# Edits to a minibinder against a Moraxellaceae GPW/gp25 family protein

The target was a GPW/gp25 family protein from Moraxellaceae.

Target sequence: MIGMSRTTGRSIDDATPYLLHIRQSIQDILTTLVGTRICRRNYGSIVPDLIDQPCNEATKVRLFSATATALIRFEPRVKISKIQIIKFEDVGIWELELVGTTTFNQRVINYVDRFELRAAA

Starting binder sequence: SSSEAEELEEDIEEIYRILKQLYQNYKEMAKNAKDPEEREEIEEEYQEAYADLMEMLLEKMAELAEEEEDD

Backbone model:
Amino acid sequence: MIGMSRTTGRSIDDATPYLLHIRQSIQDILTTLVGTRICRRNYGSIVPDLIDQPCNEATKVRLFSATATALIRFEPRVKISKIQIIKFEDVGIWELELVGTTTFNQRVINYVDRFELRAAA
Amino acid sequence: SSSEAEELEEDIEEIYRILKQLYQNYKEMAKNAKDPEEREEIEEEYQEAYADLMEMLLEKMAELAEEEEDD
């Protein structure tokens, strides 16, 4: 850790970089269509395909399952407790709320984040 | 091996929590369906989602059983 630090303990106990890395990982998993990585063909999810479909309740069920299975497989640092899918009509934007826990420096941290999923043009 | 078994147990518990949420979501969505065709679509998607999660659960349980056998 290099930077303007007044105390050495603060940089070690700061979970912000760890949590940002988790957010980036989840974003990548949810935006990478399975089968498109040359070296990791099972990586990703079917979420990109689902957000192109009509916004209805059946699609929400599939989106929930695709999100859960992908995150359990590819982001084990977060233990999921709740996935809530919020649809924005008239804009074609889906919002995902993810609730769970993660462990940083042997401390259990509550994890809550939201991800915007947007259909391609 | 003990650390691996603990992680598998956590994954199994996670999948159980997700299965519970899936069922609760399904009940609410099916209740709010506009017509029988939409309700049937929701039921079909629920069954597929359930099968996917159950397959993952069974894989984790099998892995845990192997770890416990070796230990």

All structures and binding effects described here were predicted by computation, and none was measured.

## Round 1: Ala49→Pro

Ala49→Pro loosened the binder's predicted hold on the target. In binder helix 2, alanine had only grazed target Val61 and Ser65. Proline packed against Ser65, but binder Glu45 lost contact with Val61. Proline cannot donate a backbone hydrogen bond and may have distorted the helix.

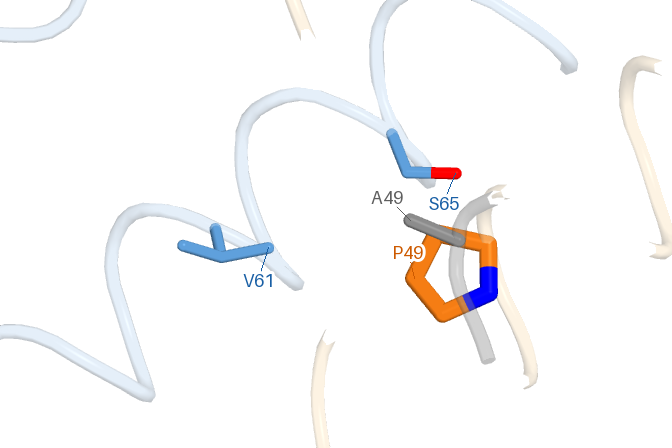
Ala49→Pro near target Val61 and Ser65, with the old side chain gray, the new one orange and target residues blue. Dashes in these pictures mark polar contacts in a single prediction; the text follows the consensus of the predictions, so the two can differ.

## Round 2: Glu7→Met and Glu45→Asp

This variant was a weaker predicted binder than the working design, still the starting sequence. Position 7 made no steady target contact in either form. Asp45 retained the salt bridge to target Arg62 but no longer reached Ala58, and binder Ile42 lost target Glu57. The shorter acid was the likelier cause.

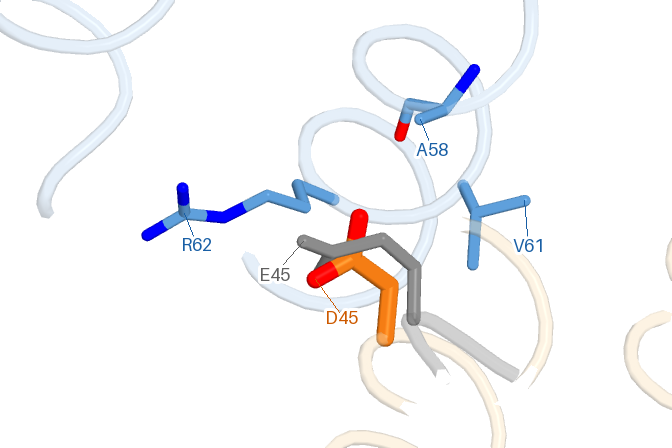
Glu45→Asp near target Ala58, Val61 and Arg62.

## Round 3: Arg17→Tyr

The computed effect of Arg17→Tyr on binding was negligible. Arginine, in helix 1, had hydrogen-bonded to the backbone of target Ile80, whereas tyrosine found no lasting partner. That bond appeared dispensable.

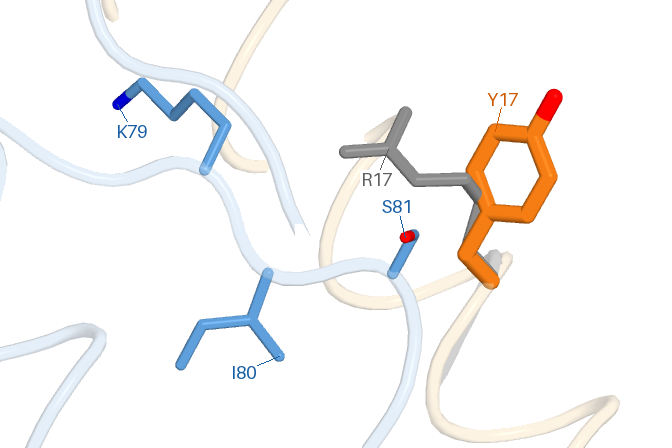
Arg17→Tyr near target Lys79, Ile80 and Ser81.

## Round 4: Leu22→Thr and Asn25→Asp

The binder bearing both edits was predicted to underperform the working design. Thr22 still packed against target Phe64, while Asp25 only brushed Phe64 and Ile83. Gains elsewhere, including a salt bridge from binder Asp52 to target Arg62, did not compensate. Placing polar and charged groups beside this hydrophobic patch was probably costly.

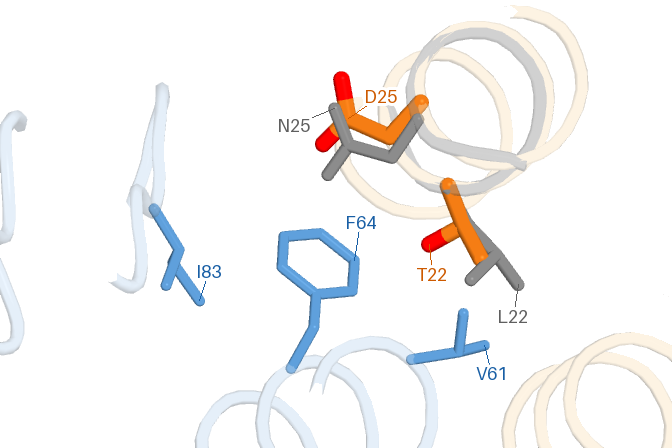
Leu22→Thr and Asn25→Asp near target Val61, Phe64 and Ile83.

## Round 5: Glu10→Thr and Ile18→Ala

Modelling suggested that these edits severely hindered recognition of the target. The complex could not be placed with confidence. Glu10 had only skimmed target Lys79, whereas Ile18 had packed against Phe64 and Ile80, so lost hydrophobic bulk at position 18 was the more plausible explanation.

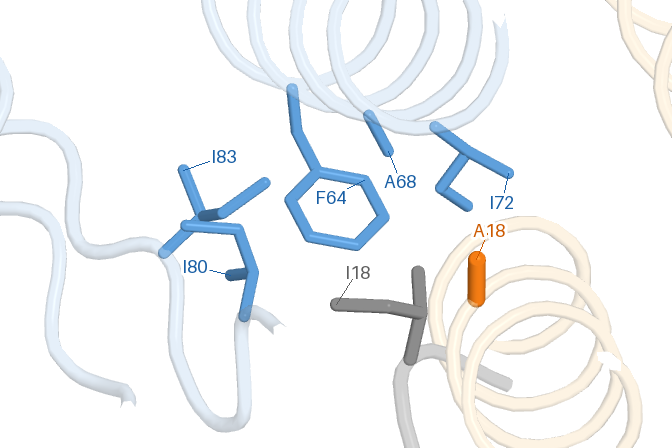
Ile18→Ala near target Phe64, Ala68, Ile72, Ile80 and Ile83.

## Round 6: Met29→Ser

With Met29→Ser, the binder was predicted to grip the target better, and this became the working design. Methionine had lain across target Glu57, Lys60 and Val61. Serine touched only Glu57 but hydrogen-bonded to it. Binder Ile18, Gln21 and Asn32 also gained contacts, with target Ala68, the Ser81 backbone and Glu57, respectively. The small hydroxyl side chain may have let helix 1 settle more favorably.

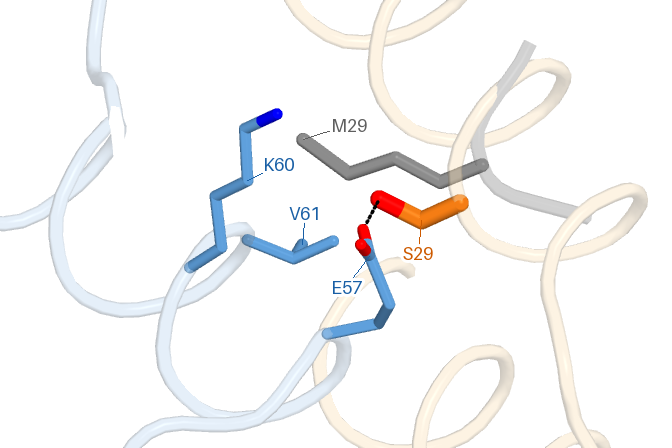
Met29→Ser near target Glu57, Lys60 and Val61.

## Round 7: Arg17→Thr and Asn32→Arg

These edits left the predicted hold neither tighter nor looser and were not kept. Thr17 gave up the backbone bond to target Ile80. Arg32 added a salt bridge to the existing contact with target Glu57, but its charge approached target Lys60, possibly offsetting the attraction.

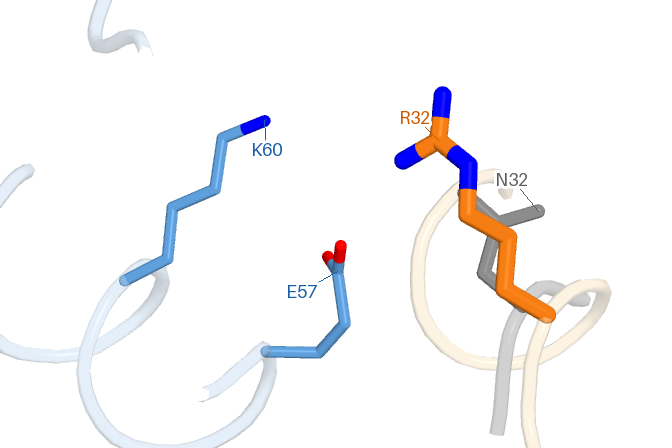
Asn32→Arg near target Glu57 and Lys60.

## Round 8: Asp11→Glu and Glu14→Gln

This variant and the working design were equivalent predicted binders, so neither edit was retained. Position 11 lost its salt bridge to target Lys79. Gln14 reproduced glutamate's packing against target Ile72, Lys79 and Ile80, and its hydrogen bond to the Ile80 backbone. Shape and hydrogen bonding seemed more important here than charge.

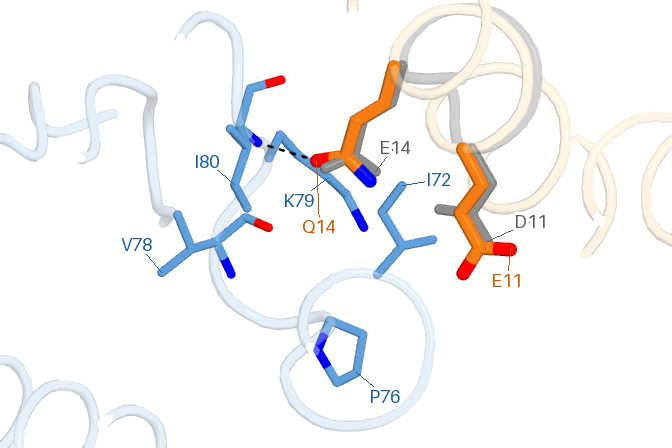
Asp11→Glu and Glu14→Gln near target Ile72, Lys79 and Ile80.

## Round 9: Asn32→Lys and Ala49→Gly

The computed effect of this pair was favorable, and both edits entered the working design. Lys32 added a salt bridge to target Glu57, despite lying close to Lys60. Gly49, like alanine, made only marginal contact, though removing the methyl group may have eased the approach to target Ser65. Neither edit could be credited alone, particularly as a similar bridge had accompanied no gain in round 7.

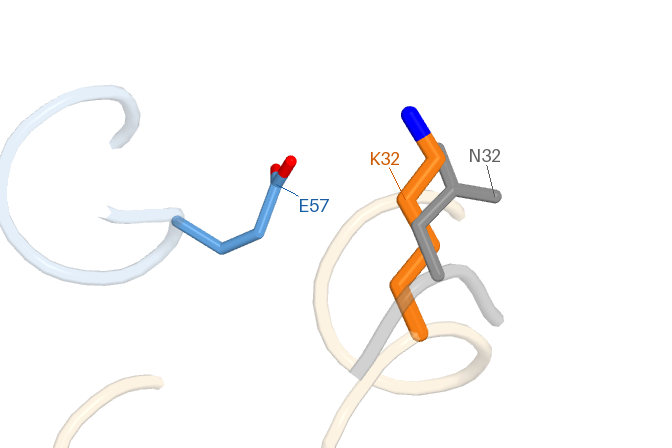
Asn32→Lys near target Glu57.

## Round 10: Ser29→Tyr and Glu38→Arg

The binder bearing these edits was predicted to perform like the working design, which was retained. Tyr29 exchanged the hydrogen bond to target Glu57 for broader packing over Glu57, Lys60 and Val61. Position 38 went from grazing Glu57 to packing against target Asn56, while binder Lys32 lost its Glu57 contacts. Gains and losses apparently balanced.

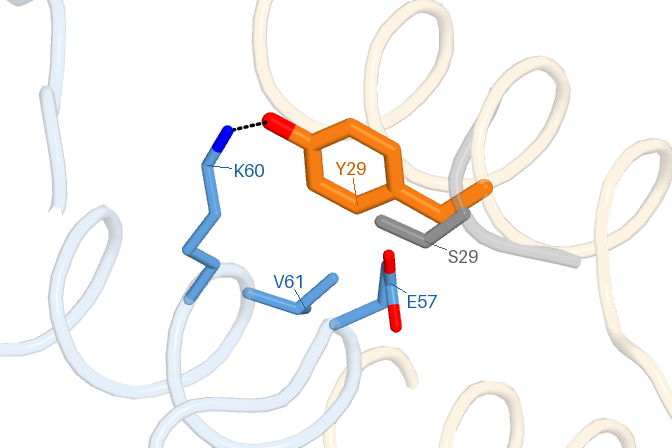
Ser29→Tyr near target Glu57, Lys60 and Val61.

## Round 11: Ile42→Thr

Modelling indicated that Ile42→Thr greatly impaired recognition. Isoleucine, in helix 2, had packed against target Glu57 and Ala58, and no reliable binding arrangement emerged with threonine. Since both are β-branched, the position probably depended on isoleucine's greater size and hydrophobicity.

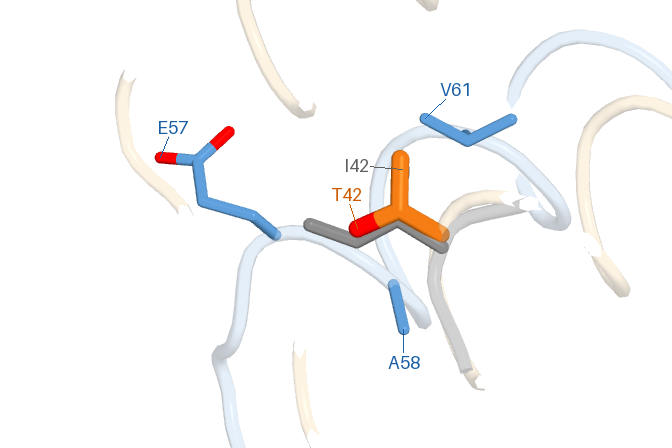
Ile42→Thr, laid onto the earlier design's pose, near target Glu57, Ala58 and Val61.

## Round 12: Glu14→Gln and Ser29→Arg

With these edits, the predicted grip was far worse. Gln14 kept its backbone bond to target Ile80 but lost Lys79. Arg29 replaced serine's hydrogen bond with a salt bridge to target Glu57, while binder Ile18, Leu22 and Lys32 lost packing against Ile80, Phe64 and Glu57, respectively. Gln14 had been tolerated in round 8, so suspicion fell on a long, positive side chain close to binder Lys32 and target Lys60.

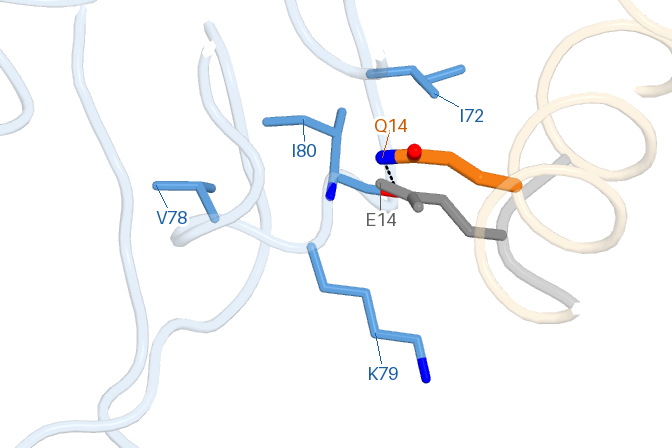
Glu14→Gln near target Ile72, Val78, Lys79 and Ile80.

## Round 13: Gln21→Trp and Lys32→Arg

Together, these edits loosened the predicted hold. Trp21 kept the packing against target Phe64 and the backbone bond to Ser81, and it added contact with Lys82, but it lost glutamine's bond to the Ile83 backbone. Arg32 touched target Glu57 without a salt bridge. Either polar loss could have contributed.

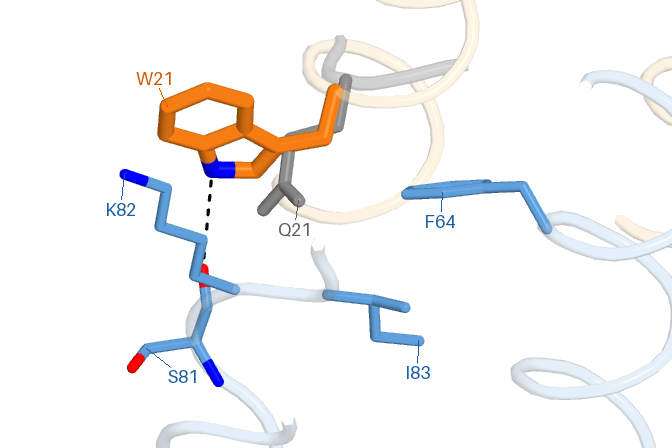
Gln21→Trp near target Phe64, Ser81, Lys82 and Ile83.

## Round 14: Glu14→Lys

The Glu14→Lys variant was a weaker predicted binder than the working design. Lysine retained only the contact with target Ile72, losing Lys79, Ile80 and the backbone bond. Binder Glu10 took over from Asp11 in pairing with Lys79. Unlike glutamine, lysine cannot accept a side-chain hydrogen bond, and Lys79 may also have repelled it.

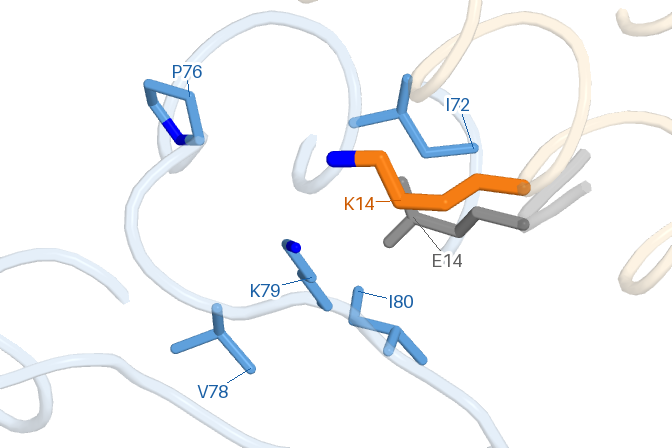
Glu14→Lys near target Ile72, Lys79 and Ile80.

## Round 15: Asn25→Leu and Glu69→Ala

The computed effect of these edits was favorable, and both were carried forward. Asn25 had scarcely reached target Val61 and Phe64, whereas leucine packed against both and against Lys60. Binder Ile18 and Leu22 gained contacts with target Ile83 and Ser65, respectively. Binder position 69 had no steady contact before or after, making better hydrophobic coverage by Leu25 the likelier explanation.

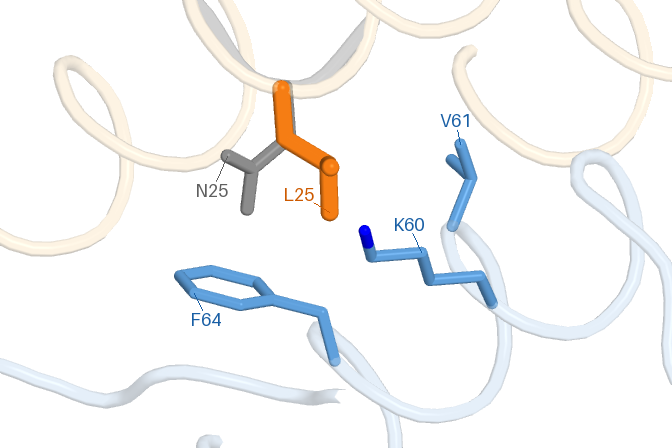
Asn25→Leu near target Lys60, Val61 and Phe64.

## Round 16: Ser29→Asn and Gly49→Ala

The binder bearing this pair was predicted to fall short of the working design. Asn29 kept the hydrogen bond to target Glu57 and added one to its backbone, but binder Lys32 lost its salt bridge. Ala49 only grazed target Ser65, and the contacts just gained by Ile18 and Leu22 disappeared, although others formed. Extra bulk at either position may have shifted the fit.

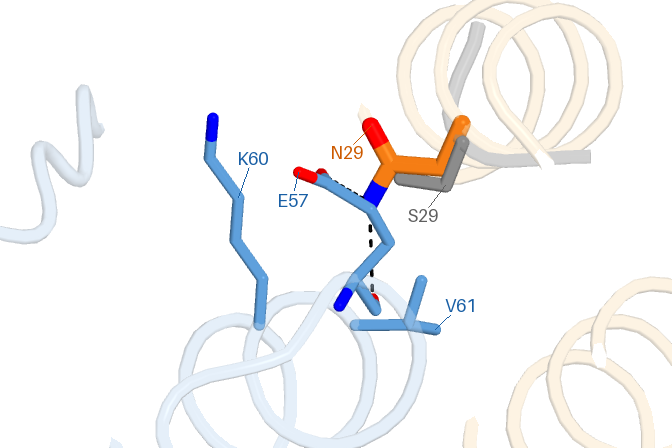
Ser29→Asn near target Glu57, Lys60 and Val61.

## Round 17: Arg17→Ile and Leu25→Met

Modelling suggested that these edits left recognition essentially unchanged, and they were not adopted. Ile17 traded the backbone bond to target Ile80 for packing against Ser81. Met25 covered target Lys60, Val61 and Phe64 as leucine had, suggesting that either hydrophobic side chain suited the site.

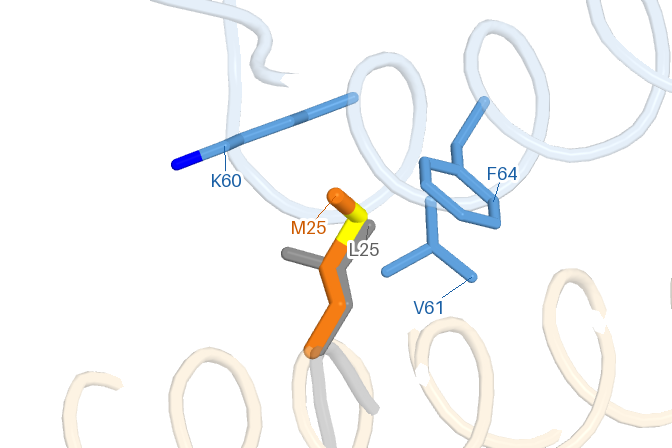
Leu25→Met near target Lys60, Val61 and Phe64.

## Final design

The best design came from round 15 and carried Asn25→Leu, Met29→Ser, Asn32→Lys, Ala49→Gly and Glu69→Ala. Its predicted binding was far better than that of the starting design, and its interface was modelled with confidence.

Final binder sequence: SSSEAEELEEDIEEIYRILKQLYQLYKESAKKAKDPEEREEIEEEYQEGYADLMEMLLEKMAELAEEEADD

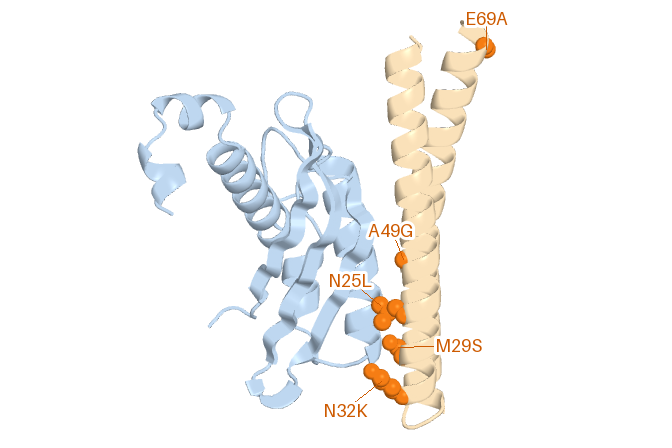
The final complex, with the target pale blue, the binder pale orange and side chains that differ from the start shown as orange spheres.

## What the predictions favored

The predictions favored hydrophobic side chains around target Phe64: binder Ile18, Leu22 and either Leu25 or Met25. Binder Ile42, against target Glu57 and Ala58, was especially sensitive. Along the target's strand, they favored backbone hydrogen bonds from binder Glu14 (or glutamine) and Gln21, while position 17 tolerated varied side chains.

Near target Glu57, the preferred combination was a small hydrogen-bonding Ser29 with Lys32, although Tyr29 was tolerated alongside Arg38. Full-length Glu45 suited target Arg62, and glycine at binder position 49 featured in the best design.

The clearest edits to avoid, each tested alone, were Glu14→Lys, Ile42→Thr and Ala49→Pro. Paired edits also argued, less directly, against shrinking Ile18 or Glu45, placing threonine and aspartate beside target Phe64, and introducing Trp21, Arg29 or Asn29.